# Minibinder design against the central domain of yeast TFIIS

A lone aspartate, on a loop near a strip of hydrophobic helical side chains, marks this site on the central domain of Saccharomyces cerevisiae transcription elongation factor S-II (TFIIS).

Target sequence: LRDQVLKALYDVLAKESEHPPQSILHTAKAIESEMNKVNNCDTNEAAYKARYRIIYSNVISKNNPDLKHKIANGDITPEFLATCDAKDLAPAPLKQKIEEIAKQNLYNAQGATIERS

Starting binder sequence: SERDEVEDMVPSLRNMLMEARMRGDKPMINFLKQVAREILREAEASGEDMEEPIRELREIIRIARDAL

In silico complex, binder last:
């Protein structure tokens, strides 16, 4: 599984990248290594796979074009990718929707109290 | 496009749901279900062809419901 994840990470990071393949491979290895440190593939496979899906789906997203660049540049570290919440990598439209609904829920709770009085 | 935005949101929303399910975070599962239902409502009201994203959103809602 780990070899498959490493290959997938390399392939998506290398696609249309300006960085040398050796640099991309180093980055992919670092990301996979941090993933396994946080969620050991042998003892916590489900969490390891969940982290892979978070990273992979966000790297291929058309609404997150800067993410791949920031990863390759080192602006986003392997350590951050291995530990961040899924929401930290979410595309802007989803983040906005989440914020809107959270605000609406708070307003509704306050408004429901007011309307009863 | 609206279809493109929904398509990009679906994988991230699924990832958040799976993360919450693994933690047993039922308040977050319920919140993510609400988010998915709102996006589904907007997608269904759209004039664009969105059968695939709508199917995926309904699956996310079903998974959330089953995890609650």
């Amino acid at each position: 599984l780990r070899d498959q994840v490493l290959k997938a990470l390399y392939d998506v990071l290398a696609k249309e990248s300006e960085h040398p393949p050796q640099s991309i491979l180093h980055t992919a290895k670092a990301i996979e290594s941090e993933m396994n440190k946080v969620n050991n593939c042998d003892t916590n496979e489900a969490a390891y796979k969940a982290r892979y899906r978070i990273i992979y789906s966000n790297v291929i997203s058309k609404n997150n074009p800067d993410l791949k660049h920031k990863i390759a540049n080192g602006d986003i570290t392997p350590e951050f990718l291995a530990t961040c919440d899924a929401k930290d990598l979410a595309p802007a439209p989803l983040k906005q929707k989440i914020e809107e609904i959270a605000k609406q829920n708070l307003y509704n709770a306050q408004g429901a109290t007011i309307e009863r009085s | 496009s609206e279809r493109d935005e929904v398509e990009d949101m679906v994988p991230s929303l699924r990832n958040m749901l799976m993360e919450a399910r693994m933690r047993g975070d039922k308040p977050m599962i319920n919140f993510l279900k609400q988010v998915a239902r709102e996006i589904l409502r907007e997608a269904e009201a759209s004039g664009e062809d969105m059968e695939e994203p709508i199917r995926e959103l309904r699956e996310i809602i079903r998974i959330a419901r089953d995890a609650l």

All structures and binding outcomes here were predicted, with no affinity measurements behind them. Each design was made from the best so far, called the template, and compared with it. Residues belong to the binder unless marked as the target's.

## Design 1

Met16Ile/Phe31Ile was predicted to bind better and became the template. On helix 1, Ile16 kept methionine's contacts with target Ala86 and Lys87 but no longer reached target Leu94 and Ile98, which Leu13 and Leu32 now met. On helix 2, Ile31 covered target Ile98, Ile101 and Ala102, as phenylalanine had. Compact side chains may have let the helices settle closer, though neither mutation was tested alone.

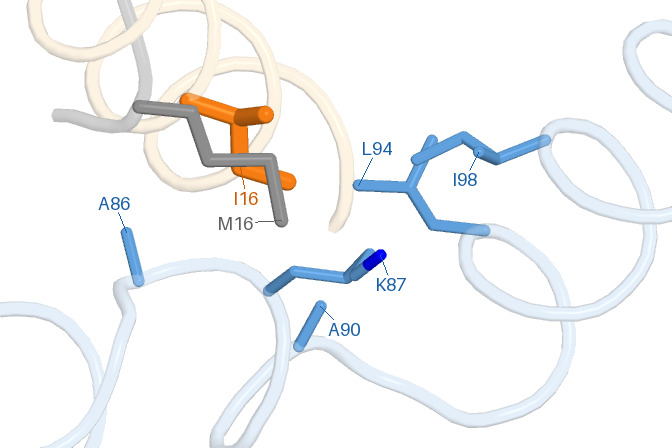
Met16Ile, with the old side chain gray, the new one orange, and target Ala86, Lys87, Leu94 and Ile98 blue. Dashes in these pictures mark polar contacts in a single prediction; only those that persist from model to model count as bonds in the text.

## Design 2

Glu19Asp/Val35Ile was predicted to be tolerated, leaving the template unchanged. The shorter Asp19 lost a hydrogen bond to the backbone of target Ala86, but escaped the like charge of target Asp85. On helix 2, Ile35 added target Leu94 to valine's contacts. These gains and losses may have cancelled.

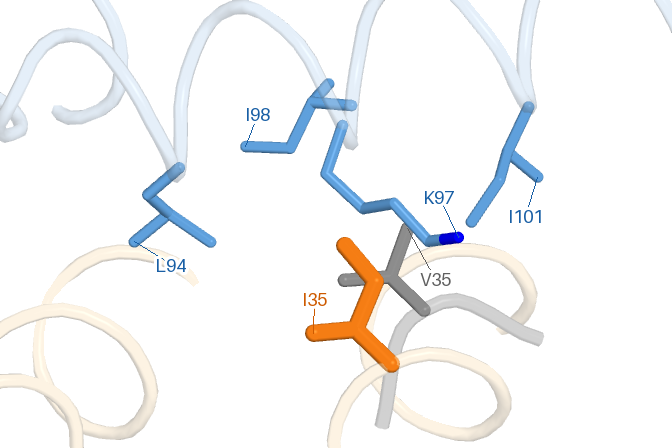
Val35Ile beside target Leu94, Lys97, Ile98 and Ile101.

## Design 3

Asp8Ser/Leu13Ala/Lys26Leu/Ile31Leu left predicted binding about the same and was not kept. Ser8 lost a hydrogen bond to the backbone of target Asn63, Ala13 scarcely reached target Leu94, and Leu31 let go of target Ile98. Position 26 stayed off the interface. A new salt bridge from Arg23 to target Asp85 may have helped compensate.

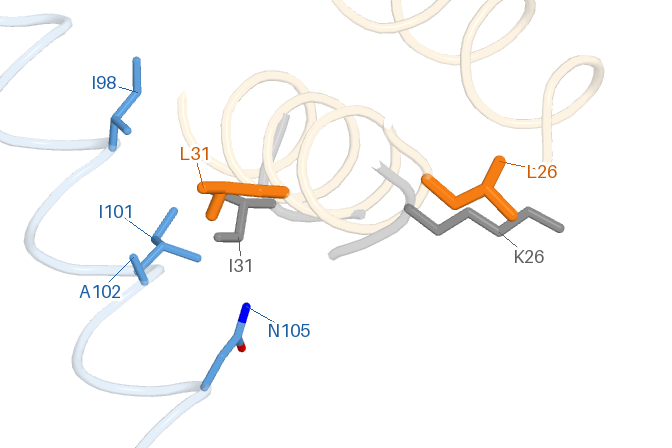
Ile31Leu and Lys26Leu, shown with target Ile98, Ile101 and Ala102.

## Design 4

Asp8Ser/Glu38Gln/Ile54Lys was predicted to be neutral, so the template stood. Ser8 again rested against target Asn63 without aspartate's hydrogen bond, and uncharged Gln38 gave up the salt bridge to target Lys97. Binder position 54, on helix 3, made no lasting contact. Neither lost interaction appeared essential here.

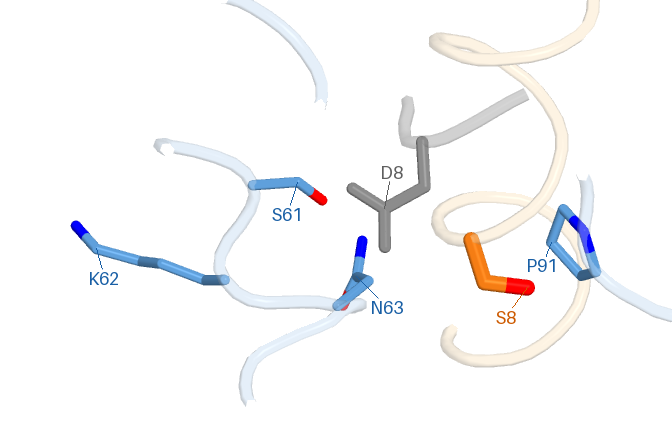
Asp8Ser near target Ser61, Lys62 and Asn63.

## Design 5

Met9Phe/Ser12His/Leu13Met was predicted to be advantageous, and all three mutations were carried forward. Ser12 had hydrogen-bonded to target Asn58 and touched target Ala90. His12 kept that bond, added one to target Ser61, and lay against target Ser57 and Pro91.

Phe9 retained contact with target Pro93, Leu94 and Lys97, and Met13 with target Leu94, while Arg23 gained the salt bridge to target Asp85. A ring that both packs and hydrogen-bonds plausibly suited the partly polar surface facing position 12, but its contribution was not isolated.

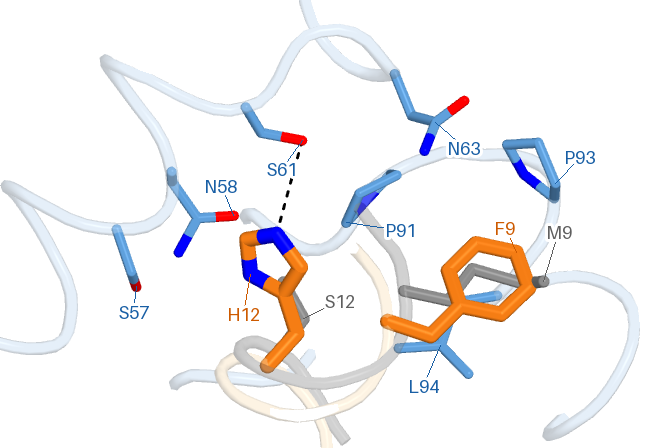
Ser12His and Met9Phe with target Asn58, Ser61, Pro91, Pro93 and Leu94.

## Design 6

Phe9Met/His12Ser/Met13Leu/Ile31Phe was predicted to bind worse and was dropped. Ser12 touched only target Ala90, losing histidine's hydrogen bonds, and Met9 fell short of target Lys97. Positions 13 and 31 kept their partners. This reversal supported the preceding helix 1 mutations as a group, although Phe31 may also have contributed.

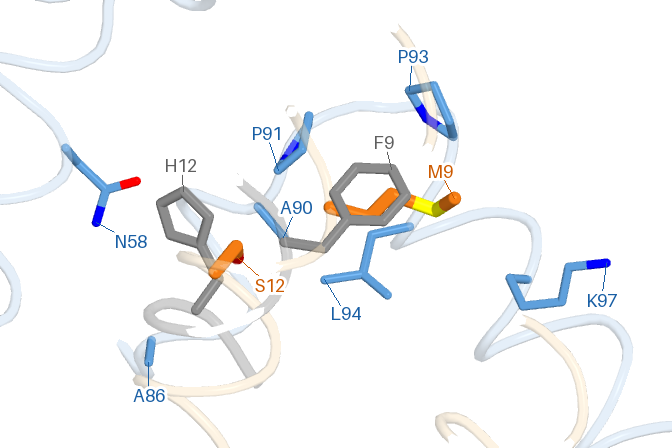
His12Ser and Phe9Met with target Asn58, Ala90, Pro93 and Lys97.

## Design 7

For Asn15Thr/Arg23Lys, predicted binding was slightly worse, and the template stayed. Thr15 still touched target Ile54 but lost the hydrogen bond to target Ser57, while Lys23 only grazed target Asp85. Both replacements were shorter, which may have put their polar partners out of easy reach.

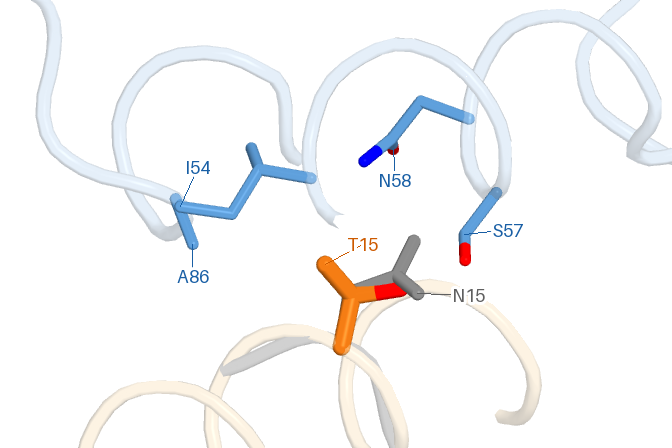
Asn15Thr near target Ile54 and Ser57, with the old binder laid onto the new pose.

## Design 8

Asp8Ser/Pro11His/Val35Ile was probably damaging to predicted binding and was set aside. His11 hydrogen-bonded to the backbone of target Ser57, a residue proline had hardly reached, and Ile35 added target Leu94. However, Ser8 lost hydrogen bonds to target Ser61 and Asn63, and His12 lost packing against target Ser57 and Asn58. Those losses may have outweighed the gains.

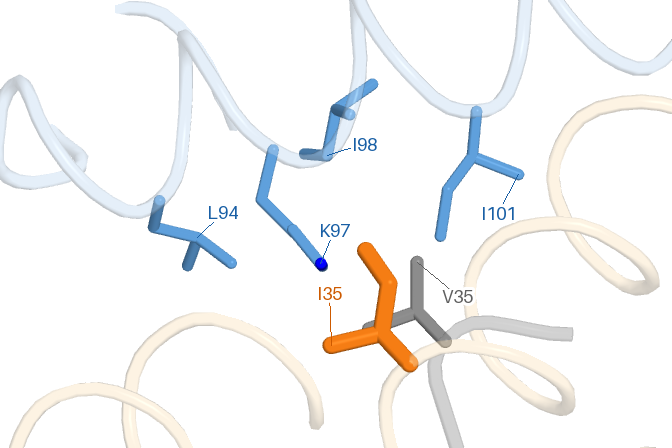
Val35Ile facing target Leu94, Lys97, Ile98 and Ile101.

## Design 9

Pro11His/Glu19Asp was predicted to bind worse and was not adopted. His11, like proline, only brushed target Ser57. Asp19 traded packing against target Asp85 and Ala86 for target Ile54, losing its backbone hydrogen bond while staying near the like charge. Arg23 also lost its salt bridge, so the repulsion may have remained with less to offset it.

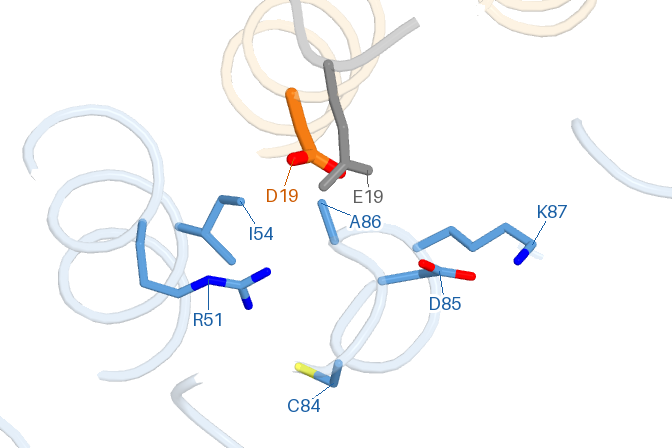
Glu19Asp among target Ile54, Asp85 and Ala86.

## Design 10

Glu19Asp/Val35Ile was predicted to be damaging this time, and the template held. Asp19 touched target Ala86 without hydrogen-bonding to it, and Ile35 gained no partner. Asp8 lost hydrogen bonds to target Ser61 and Asn63, though it gained a backbone-mediated one to the latter. The same pair had been tolerated in design 2, so its effect appeared to depend on the surrounding sequence.

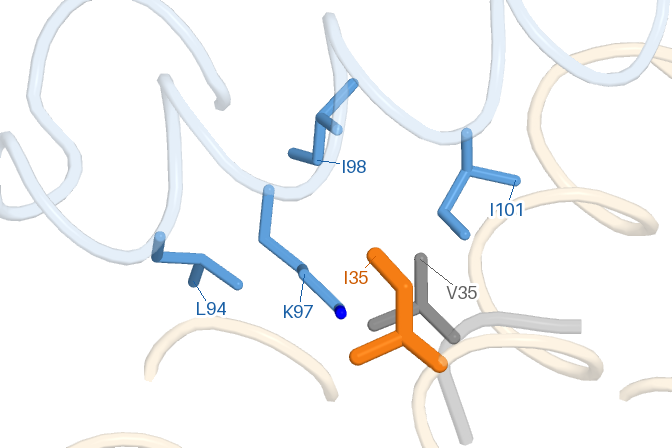
Val35Ile with target Lys97, Ile98 and Ile101.

## Design 11

Asn15His/Ile16Asp/Gln34Leu was predicted to bind far worse and was discarded. The binder could not be placed reliably, so its new contacts were unknown. In the template, Asn15 and Gln34 had hydrogen-bonded to target Ser57 and Asn105, respectively, and Ile16 had sat against target Ala86 and Lys87. Burying a charge at position 16 was one plausible cause, and losing the amides another.

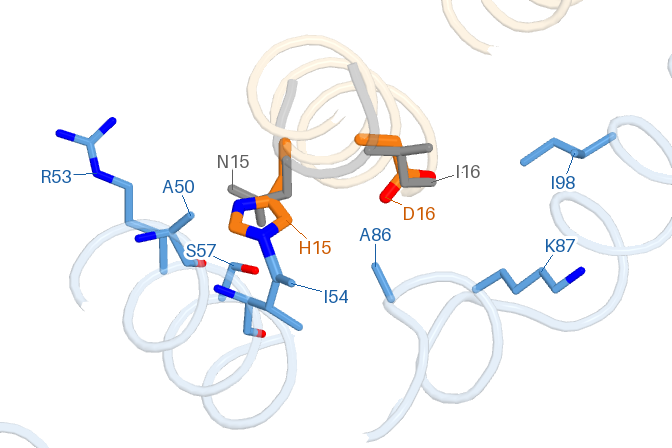
Asn15His and Ile16Asp with target Ile54, Ser57, Ala86 and Lys87.

## Design 12

Asp8Ser/Pro11His/Val35Ile/Ile54Lys was predicted to bind slightly better and became the template. Ser8 gave up its hydrogen bonds, His11 settled against target Ser57, and Ile35 kept valine's partners. Met18 gained packing against target Ala50 and Ile54.

Only the binder's Ile54Lys separated this from design 8. That position had no stable contact with the target, so any benefit was presumably indirect.

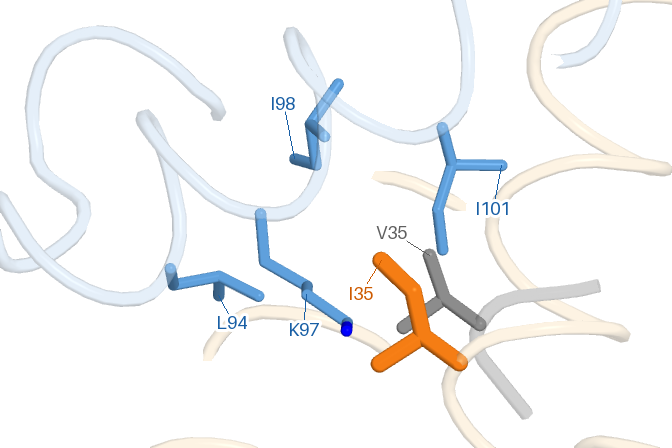
Val35Ile alongside target Leu94, Lys97, Ile98 and Ile101.

## Design 13

Glu19Asp/Arg37Gln/Arg41Lys was predicted to be severely damaging and was not kept. Asp19 lost glutamate's packing and its hydrogen bond to target Ala86, yet remained near negatively charged target Asp85. Ser8, His11 and His12 also lost contacts, suggesting that helix 1 had shifted. Positions 37 and 41 lay off the interface, though indirect effects could not be excluded.

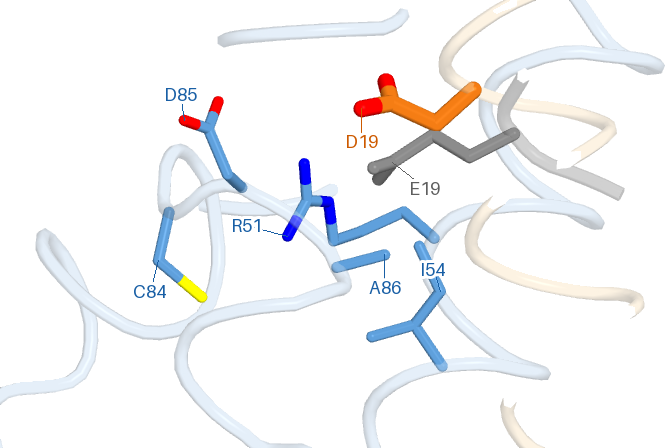
Glu19Asp near target Arg51, Asp85 and Ala86.

## Design 14

With Asp4Asn/Asn15Ile/Ile16Val/Met18Lys, predicted binding was worse and the template remained. Ile15 could not hydrogen-bond to target Ser57, and Lys18 left the patch that methionine had covered on target Ala50, Arg53 and Ile54. Val16 kept its partners and position 4 had been marginal, making positions 15 and 18 the likelier causes.

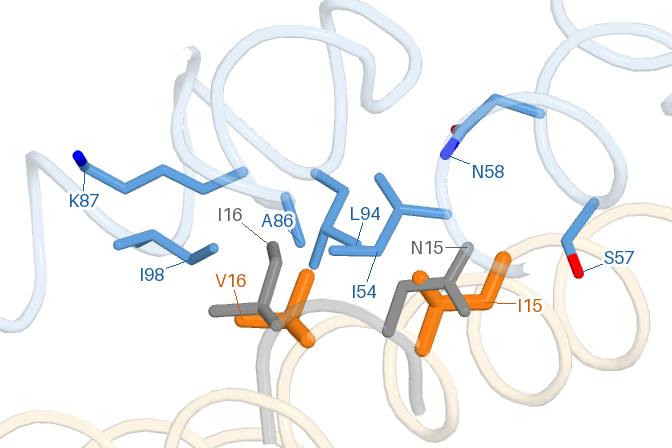
Asn15Ile and Ile16Val with target Ile54, Ser57, Ala86 and Lys87.

## Design 15

Asn15Thr/Arg55Ser was predicted to bind far worse and was dropped. Thr15 lost both target Ile54 and Ser57, and contacts made by His11, His12 and Met18 also slipped. Position 55, on helix 3, was outside the interface. Threonine had accompanied only a slight decline in design 7, so the newer template or an indirect effect of Ser55 may have deepened the loss.

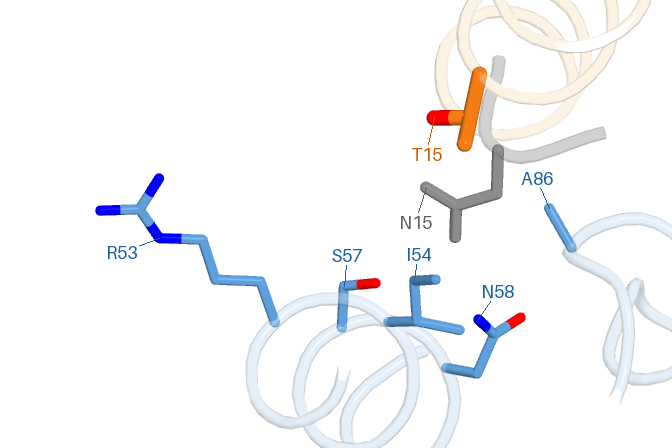
Asn15Thr with target Ile54, Ser57 and Ala86.

## Design 16

Phe9Met/His11Pro/His12Ala/Arg23Lys was predicted to be damaging, leaving the template in place. Ala12 lost the hydrogen bond to target Asn58 and the packing against target Pro91. Met9 lost target Pro93, and Pro11 hardly met target Ser57. Lys23 preserved the salt bridge, which pointed toward the loss of the aromatic side chains as the cause.

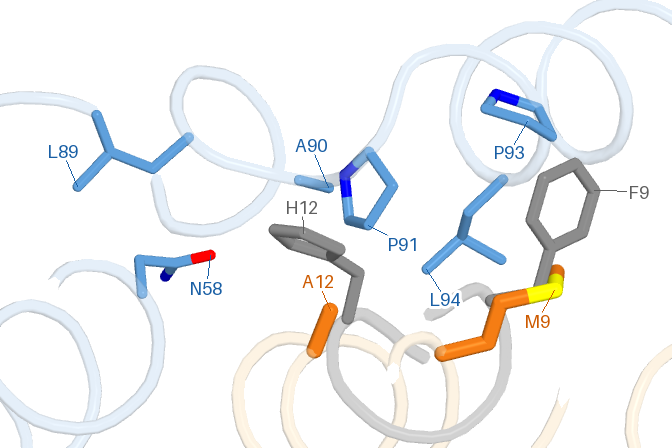
His12Ala and Phe9Met with target Asn58, Pro91, Pro93 and Leu94.

## Design 17

Ile16Phe/Arg23Lys brought a large drop in predicted binding and was discarded. Phe16 added target Ala90, Leu94 and Ile98 to isoleucine's contacts, and Lys23 still paired with target Asp85. However, Glu19 lost packing against target Asp85 and Ala86, as did Gln34 against target Ile101. The bulky ring may have gained its contacts by wedging other parts of the interface apart.

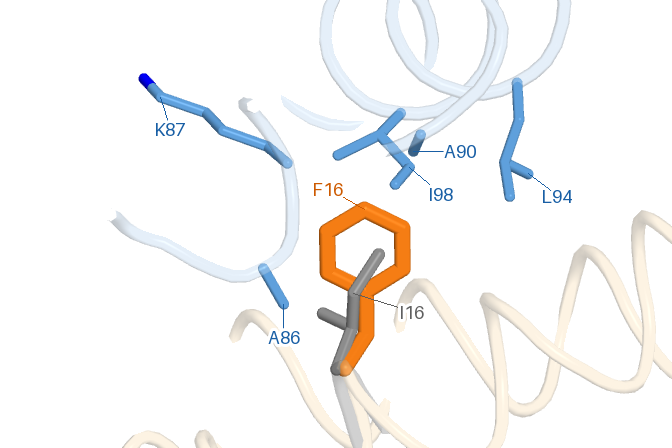
Ile16Phe among target Ala86, Lys87, Ala90, Leu94 and Ile98.

## Design 18

His11Ser/Met28Val was predicted to bind far worse and was not carried forward. Ser11 largely withdrew from target Ser57, and Val28, on helix 2, lost methionine's contact with target Ile98. Met18 also left target Ala50 and Ile54. Side-chain reach seemed to matter at one or both mutated positions, despite a new salt bridge from Asp4 to target Lys62.

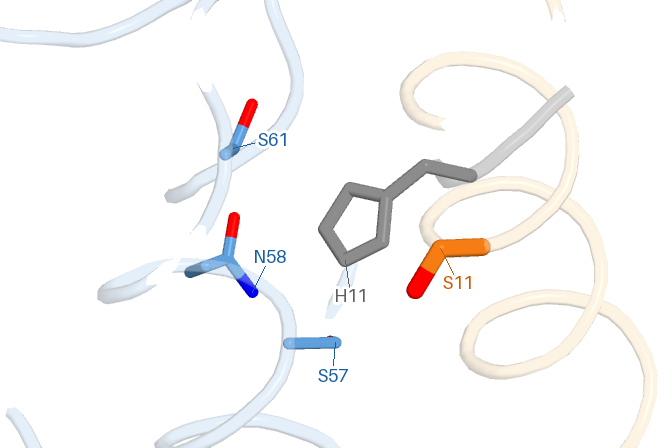
His11Ser beside target Ser57, Asn58 and Ser61.

## Design 19

Phe9Leu/Met13Glu was predicted to be strongly damaging, and the template stood. Leu9 lost target Pro93 and only skimmed target Leu94. Glu13 still met that leucine, but placing a carboxylate beside a hydrophobic side chain was probably costly. Further along the helix, Asn15 lost target Ile54 and Ser57.

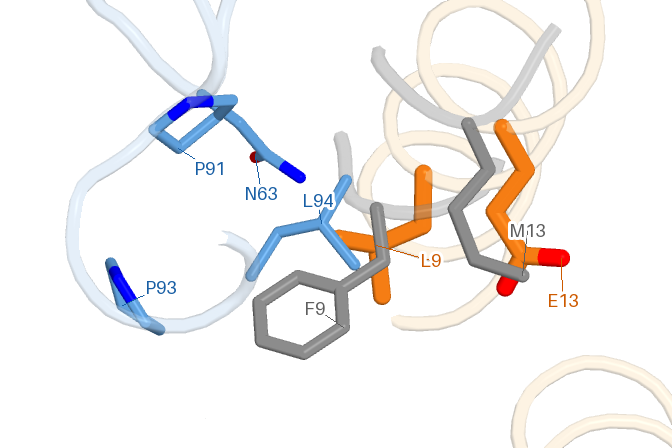
Phe9Leu and Met13Glu with target Asn63, Pro93 and Leu94.

## The final design

Design 12 was the best overall, predicted to bind far better than the start, with moderate confidence in its modelled interface. It combined the mutations of designs 1, 5 and 12: Asp8Ser/Met9Phe/Pro11His/Ser12His/Leu13Met/Met16Ile/Phe31Ile/Val35Ile/Ile54Lys.

Final sequence: SERDEVESFVHHMRNILMEARMRGDKPMINILKQIAREILREAEASGEDMEEPKRELREIIRIARDAL

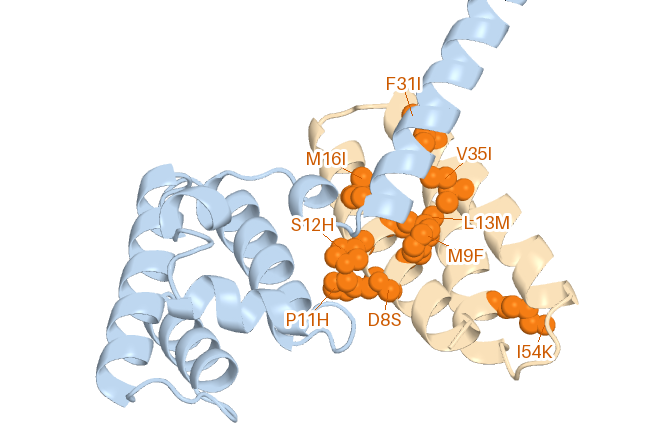
The final complex, with the target pale blue, the binder pale orange, and side chains that differ from the start as orange spheres.

## What this target wants from a binder

Because mutations came in groups, preferences at single positions remained inferences. Along the target's hydrophobic strip, the predictions favored aromatic Phe9 and nonpolar Met13 around target Pro93 and Leu94, with aliphatic Met28, Ile31 and Ile35 around target Ile98 and Ile101. Compact Ile16 suited target Ala86 and Lys87, and Met18 covered target Ala50 and Ile54.

Among polar contacts, they favored His12 at target Asn58, His11 and Asn15 at target Ser57, and Glu19, long enough to hydrogen-bond to the backbone of target Ala86. The best design also paired Arg23 with target Asp85 and Gln34 with target Asn105.

The predictions disfavored designs with an acid at position 13 or 16, a bulky ring at 16, lysine at 18, or any tested replacement for Asn15. Smaller side chains at 9, 11, 12, 19 or 28 generally accompanied weaker predicted binding and were best avoided.